# Fitting a minibinder to Trichinella eIF4E-2

How can a small helical protein grip a surface that mixes exposed tryptophans and aliphatic side chains with charged groups and bare backbone? Covering nonpolar atoms pays only if the polar ones nearby still find partners. This site on Trichinella eukaryotic translation initiation factor 4E-2 poses that problem for a 71-residue minibinder.

Target sequence: MKRKQKSKSYKLNETWTMWMCKSEVRPSHGNWETNLVQLEKLRTAEEFWELYRKLPKPSELPANEHMFLFKRSVVPIWSDPENLDGCRITLKVERQVDNGQQCDVYWHELVAAALEGRFGWCDTYVNGVSVGSDANVLKLRIWVRAYNGVAIQWMIRLAASRFLGCNIADLTVHKDLSRNLCRW

Starting binder: MNKYRRVRGNPAYERENDALEAEFYRELAEAARAHRAAGGTPESQAELNRKQKELAVRQFEKGEALVDKYL

Modelled complex:
């Protein structure tokens, strides 16, 4: 009887959108919108965690499949105006070491941190987070909007290393989003 | 348990951490203004990057010390 609807009372700091890419074939230029599926817009923690339980774990993702959790209507592609000139912070996890289980833990912590705004004052620079499968590697990513300089990405890497419990050196920055509009 | 979770929600910790973050943000804004005042050249961009890295490392060190204080 006291099994509470605790998550139903927790509004998220933003409306968030869950996306999936289920294409096994890397999209050619101009067809990547057909590869993305918008699953659900989420306004409460209960809505998110209910969906989360139904989604595959990162360790269960086939090669070249991705999940994206993005703020509002930001599309998880480089050409979205919010993503232009930004960067991605990537954590690679070898799938074969533990059948991807560490990545399942990291993904859970990363989405929880994003929804709770655990990047502190840097939260406004985080557009979304993603996880994708690429052969024997799982990649967790934090998508960061444009900022002139390096301080924001450093602080996001520091925050992430803390809540994930990983080495900050393994959180690498990639700034080529604006050069290739056909990639995620 | 992750030590950062152990201090999260402690009002005294949160107040001091907010103050550290506010100071950091102010210093970032000052560095950005100096970059613009220098003309936004490739040279001033390199100096901005250097200063921002310095500020971020210092902020990390201060944050770690603050967490340790409240463990």
């Amino acid at each position: 009887m006291k099994r509470k609807q605790k998550s139903k009372s927790y509004k998220l700091n933003e409306t968030w959108t869950m996306w999936m890419c289920k294409s096994e074939v890397r999209p050619s230029h101009g067809n990547w919108e057909t590869n993305l599926v918008q699953l659900e817009k989420l306004r409460t923690a209960e809505e998110f965690w209910e969906l989360y339980r139904k989604l595959p774990k990162p360790s269960e993702l086939p090669a070249n499949e991705h999940m994206f959790l993005f703020k509002r209507s930001v599309v998880p592609i480089w050409s979205d105006p919010e993503n232009l000139d930004g960067c991605r912070i990537t954590l690679k996890v070898e799938r074969q070491v533990d059948n991807g289980q560490q990545c399942d833990v990291y993904w859970h912590e990363l989405v929880a941190a994003a929804l709770e705004g655990r990047f502190g004052w840097c939260d406004t620079y985080v557009n979304g987070v993603s996880v994708g499968s690429d052969a024997n590697v799982l990649k967790l990513r934090i998508w960061v909007r444009a900022y002139n300089g390096v301080a924001i990405q450093w602080m996001i890497r520091l925050a992430a290393s803390r809540f994930l419990g990983c080495n900050i050196a393994d959180l690498t920055v990639h700034k080529d989003l604006s050069r290739n509009l056909c990639r995620w | 348990m992750n030590k950062y979770r152990r201090v999260r929600g402690n009002p005294a910790y949160e107040r001091e951490n907010d103050a550290l973050e506010a100071e950091f943000y102010r210093e970032l804004a000052e560095a950005a203004r100096a970059h613009r005042a220098a003309g936004g050249t490739p040279e001033s961009q390199a100096e901005l990057n250097r200063k921002q890295k310095e500020l971020a490392v210092r902020q990390f060190e201060k944050g770690e010390a603050l967490v340790d204080k409240y463990l």

All structures and effects on binding here are computed, not measured. Each round makes swaps in the template, the best design so far. Swap positions always refer to the binder.

## Round 1: R to E at position 8

Loop residue R8 lies against the target's R118, a like charge. For this swap, predicted binding is lower, and the template stays. The complex cannot be modelled reliably. Reversing the charge looks sensible, but may bring an acid too near the target's E116.

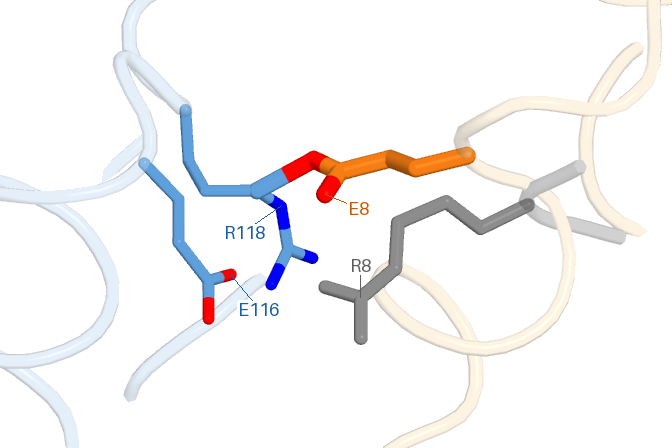
R to E at position 8 near target E116 and R118, with the old side chain gray, the new one orange and target residues blue. Each close-up shows one of several predicted models, with close polar atoms joined by dashes; some don't hold up in repeat predictions, and the text doesn't count them.

## Round 2: Y to H at position 4

Y4, in helix 1, rests on the target's R162. The swap's computed effect is favorable, and this becomes the template. H4 makes no lasting contact, but the binder shifts: its R8 leaves target R118 and hydrogen-bonds to the backbone of target E116, while its N2 meets target R118. The gain probably comes from this repositioning.

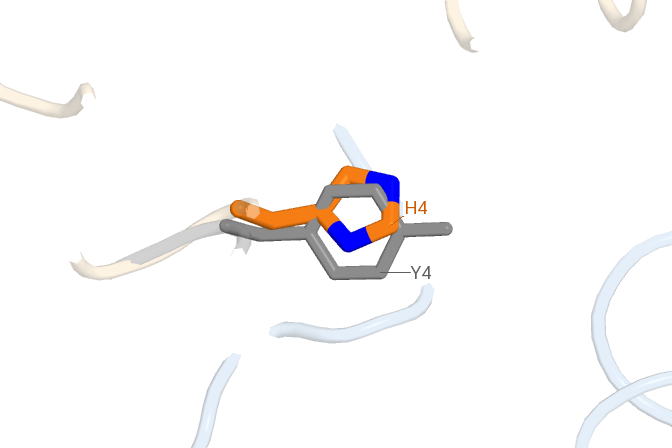
Y to H at position 4, with the earlier binder overlaid on the variant's pose.

## Round 3: R to Q at 8, L to A at 28, F to L at 60

R8 bonds to target E116, L28 in helix 2 touches target A151, and F60 in helix 3 covers target M155, L158, A159 and R162. With these swaps, the predicted hold loosens greatly. No dependable pose emerges; smaller side chains may leave the nonpolar surface poorly covered.

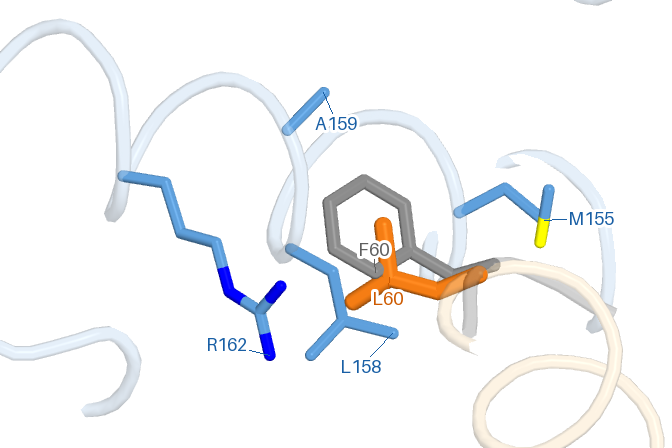
F to L at position 60, overlaid on the template's pose, near target M155, L158, A159 and R162.

## Round 4: R to K at 5, L to N at 28

R5 hydrogen-bonds to target Y10 and the backbone of K11, while L28 contacts target A151. Predicted affinity falls far below the template's, and the placement is uncertain. Lysine offers fewer bonding directions and asparagine adds polarity at a nonpolar contact, so either could be responsible.

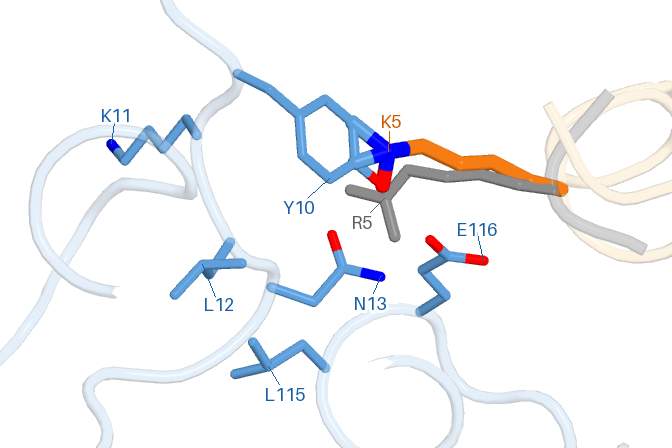
R to K at position 5 near target Y10, K11 and E116.

## Round 5: F to V at 24, K to P at 53, F to Y at 60

F24 and K53 lean on the target's W121 and W154 respectively, and F60 covers the patch around target L158. Here predicted binding is much lower, with no trustworthy pose. Proline may disrupt helix 3 and valine removes a ring, so the tyrosine cannot be judged separately.

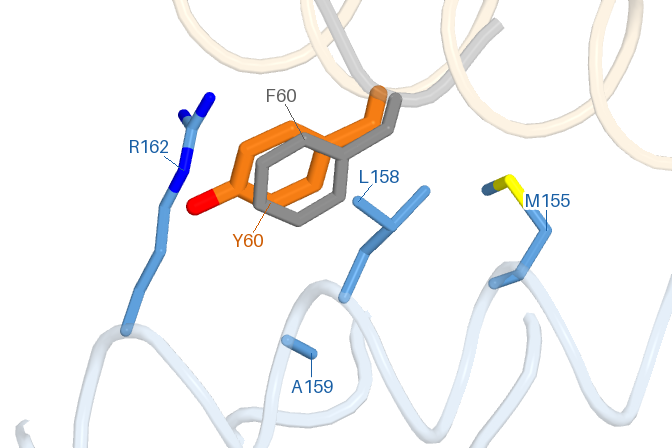
F to Y at position 60, overlaid on the template's pose, near target M155, L158, A159 and R162.

## Round 6: N to D at 49, Q to D at 52, G to T at 63

In helix 3, N49 touches target V150, Q52 lies along target G149 to A151 and bonds to the V150 backbone, and G63 has no steady partner. The computed effect is strongly detrimental. The binder finds no reliable position, leaving the cause unresolved.

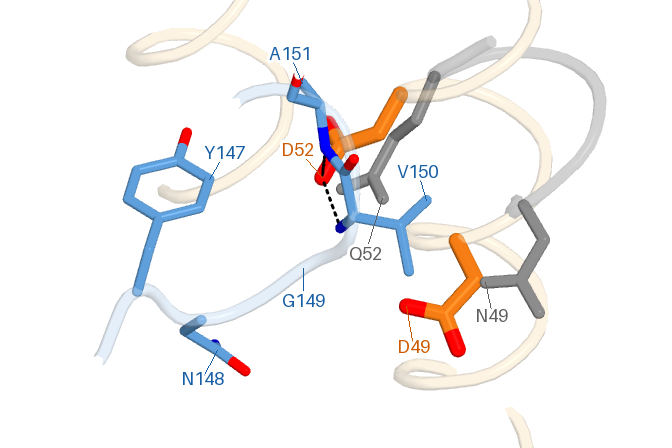
N to D at 49 and Q to D at 52, near target Y147 to A151.

## Round 7: A to Y at position 56

A56, in helix 3, sits against target A151 and M155. With tyrosine there, the hold is expected to loosen sharply. No convincing complex forms in the model, probably because the ring cannot fit a space suited to a methyl group.

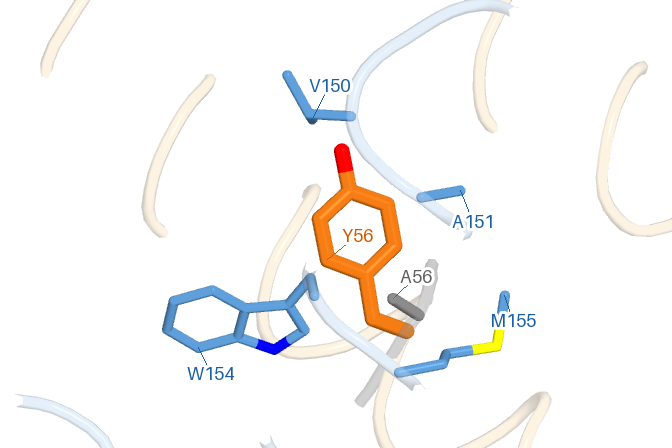
A to Y at position 56 near target V150, A151, W154 and M155.

## Round 8: Y to V at 25, Q to S at 52, F to L at 60

Y25 in helix 2 contacts target W121, Q52 bonds to target V150, and F60 meets target L158 and its neighbors. Predicted affinity declines steeply, and the pose is doubtful. Every replacement is smaller, which suggests lost reach and packing.

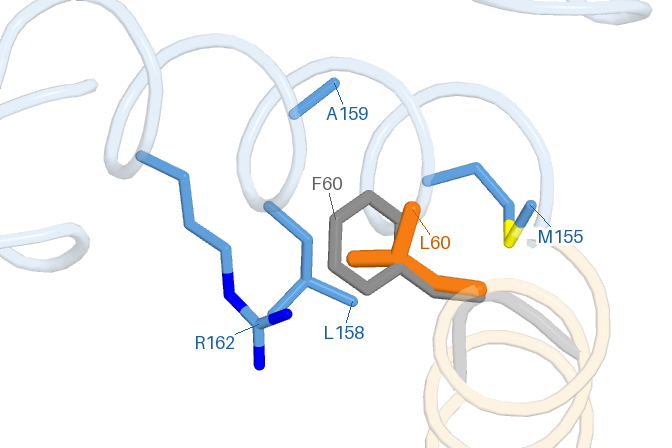
F to L at position 60, overlaid on the template's pose, near target M155, L158, A159 and R162.

## Round 9: E to K at 21, F to Y at 60

E21 in helix 2 rests on target W121, and F60 spans target M155, L158, A159 and R162. For this pair, predicted binding is much higher, and both swaps enter the template.

K21 stays on target W121, Y60 keeps target L158, A159 and R162, and the binder's F24 regains target M155. Lysine may suit the electron-rich indole better than glutamate, while tyrosine preserves the ring and adds a polar tip. Neither is tested alone, but round 5 now seems to reflect its other swaps.

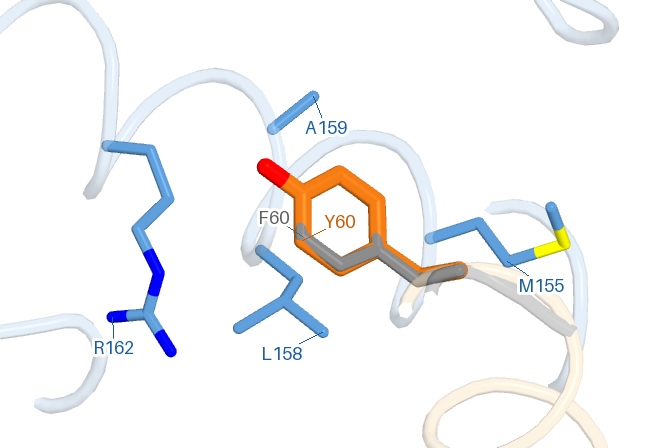
F to Y at position 60 near target M155, L158, A159 and R162.

## Round 10: F to L at position 24

F24, in helix 2, bridges target W121, A151 and M155. The modelled effect is detrimental. L24 reaches only the tryptophan, suggesting that this position needs the ring's breadth as well as its hydrophobicity.

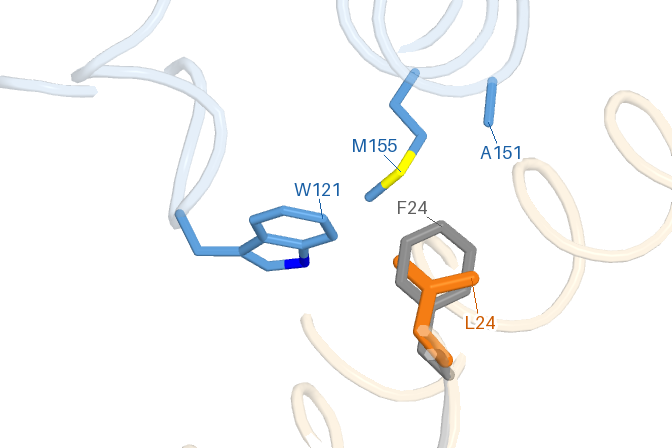
F to L at position 24 near target W121, A151 and M155.

## Round 11: Y to E at 25, K to Y at 53, Q to K at 59

Y25, K53 and Q59 touch the target's W121, W154 and M155 respectively. Given these swaps, the predicted hold weakens greatly. The docking is unreliable; trading a ring for an acid beside tryptophan is one plausible cause.

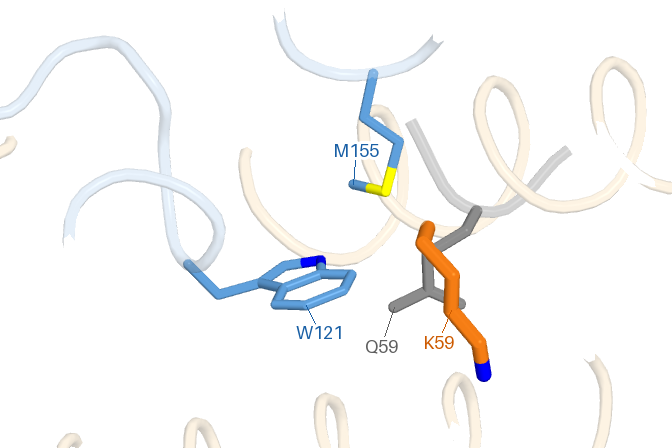
Q to K at position 59 near target W121 and M155.

## Round 12: H to Y at position 4

H4 has no steady contact. Predicted affinity is about level with the template's, so histidine stays. The restored Y4 touches target R118 instead of R162. The advantage seen in round 2 apparently depends on the surrounding design.

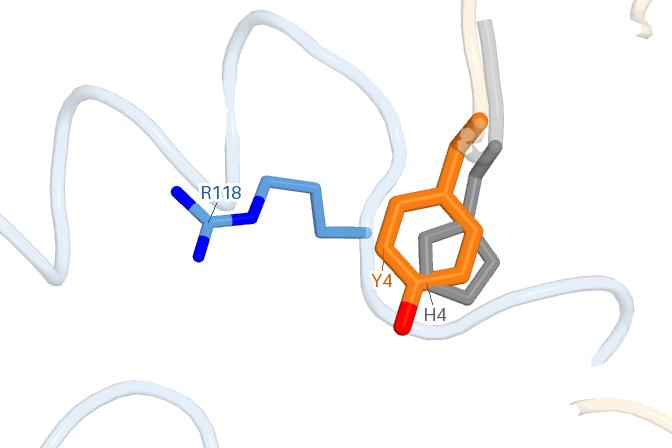
H to Y at position 4 near target R118.

## Round 13: R to L at 8, A to I at 56, Y to A at 60

R8 bonds to target E116, A56 nestles against target A151 and M155, and Y60 covers target L158, A159 and R162. Computed binding is far lower, without a credible pose. A lost hydrogen bond, crowding at 56 and a missing ring could all contribute.

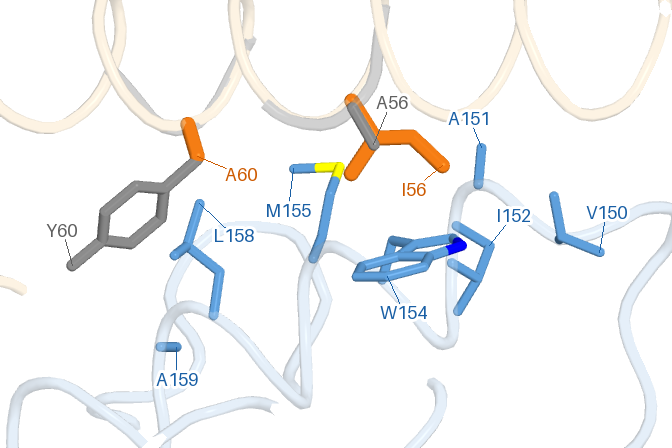
A to I at 56 and Y to A at 60, overlaid on the template's pose, near target A151, W154, M155 and L158.

## Round 14: F to S at 24, L to E at 28, K to Q at 53

F24 spans target W121, A151 and M155, L28 grazes target A151, and K53 lies on target W154. The predicted effect is severely unfavorable. The model cannot settle the binder, consistent with polar groups replacing the nonpolar face of helix 2.

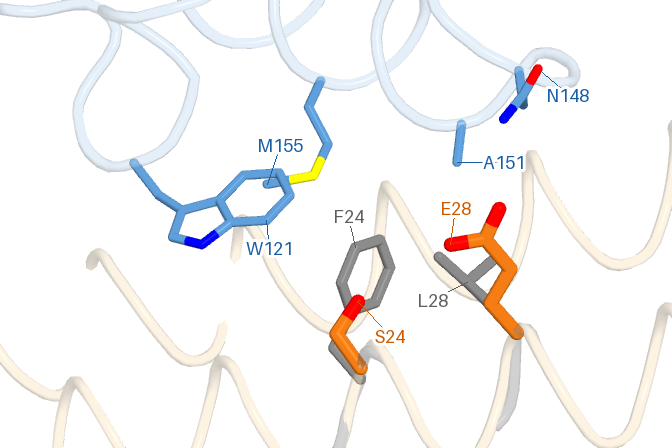
F to S at 24 and L to E at 28, overlaid on the template's pose, near target W121, A151 and M155.

## Round 15: N to W at 2, R to I at 5, N to V at 49

N2 touches target E116 and R118, R5 brushes target Y10 and K11, and N49 meets target V150. With these swaps, the hold is expected to loosen.

W2 reaches target Y10, A45 and E116, and I5 also meets E116. However, V49 loses its contact, and the binder's Q52 loses its backbone bond to target V150. The new packing seemingly cannot compensate.

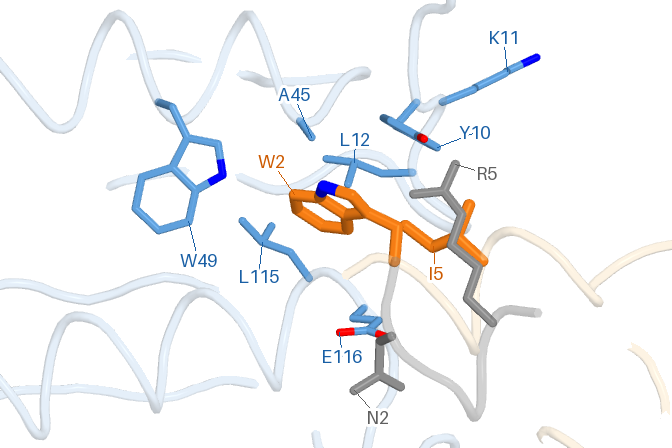
N to W at 2 and R to I at 5, near target Y10, A45 and E116.

## Round 16: N to Y at 2, Y to D at 25, K to N at 53

N2 contacts target E116 and R118, while Y25 and K53 rest on target W121 and W154 respectively. Predicted affinity drops far below the template's, and the arrangement is uncertain. Short polar side chains probably cover the tryptophans poorly.

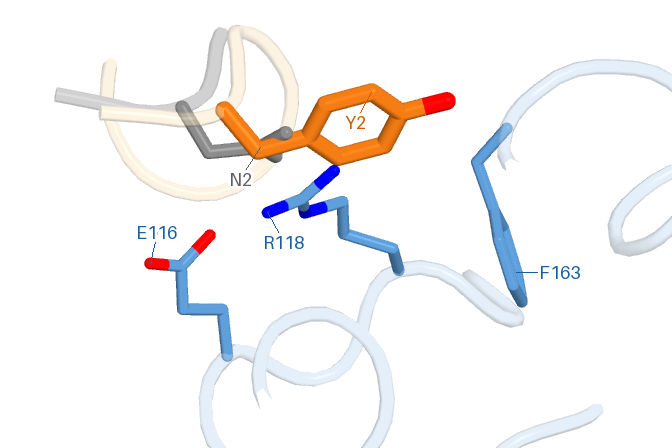
N to Y at position 2, overlaid on the template's pose, near target E116, R118 and F163.

## Round 17: A to Q at position 32

A32, in helix 2, has no lasting target contact. For this swap, predicted binding is steady, and the template is unchanged. Q32 also finds no partner, and small contact gains along helix 3 make no evident difference.

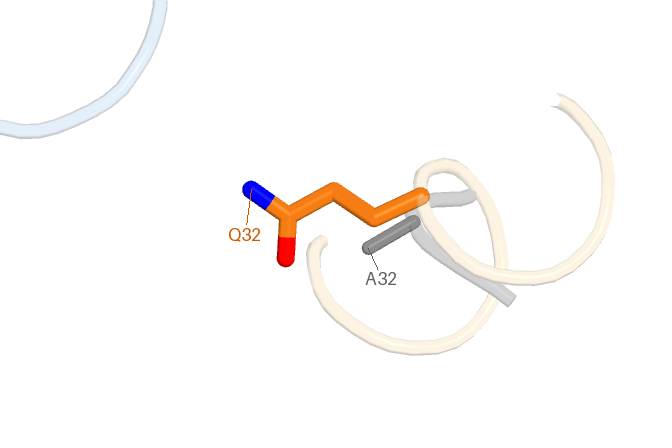
A to Q at position 32, with no target residue close enough to draw.

## Round 18: N to S at 2, N to D at 49, Q to D at 52

N2 lies against target E116 and R118, N49 touches target V150, and Q52 bonds to that valine's backbone. The computed effect is strongly favorable, and all three swaps are kept.

S2 hydrogen-bonds to target E116, D49 stays on target V150, and D52 bonds to the backbone of target V150 and A151. A carboxylate suits the free backbone NH groups where a helix begins, so D52 may cap the target's helix. The binder's N17 and Y25 also gain hydrogen bonds to target W121.

No swap earns sole credit. The same aspartates appear in round 6, so threonine at 63, the residue at 2 or the earlier template may explain the contrast.

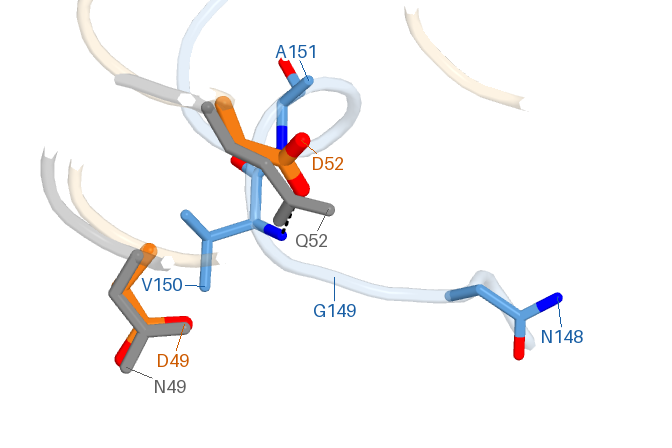
N to D at 49 and Q to D at 52, near target N148, G149, V150 and A151.

## What the target asks of a binder

The best design comes from round 18 and carries S2, H4, K21, D49, D52 and Y60. Its modelled interface is confident, and its predicted binding is far better than the starting binder's.

Final binder: MSKHRRVRGNPAYERENDALKAEFYRELAEAARAHRAAGGTPESQAELDRKDKELAVRQYEKGEALVDKYL

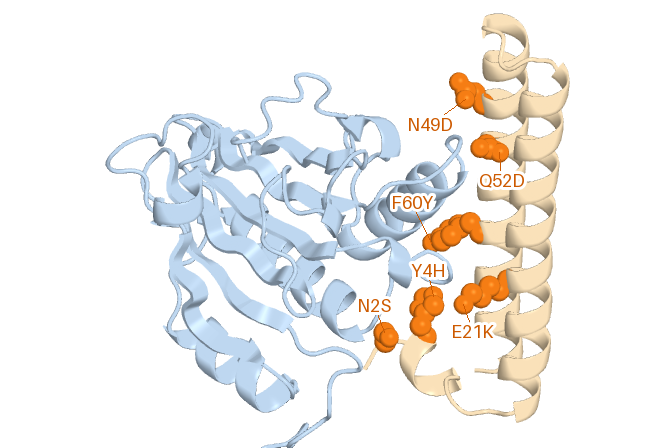
The final complex, with the target pale blue, the binder pale orange and side chains that differ from the start as orange spheres.

The predictions favor a nonpolar center with a broad ring at binder position 24, between target W121 and M155, and a small residue at 56. Single swaps support both choices. Grouped swaps suggest keeping aromatics at 25 and 60, leucine at 28, and lysines at 21 and 53 against the target's tryptophans.

At the edges, the predictions favor hydrogen-bonding side chains: serine at 2 and arginines at 5 and 8 toward target E116, and aspartates at 49 and 52 by target V150 and A151. They argue against bulk at 56, an acid at 8 and a smaller side chain at 24, and more tentatively against proline within helix 3 or stripping the rings from 25 and 60.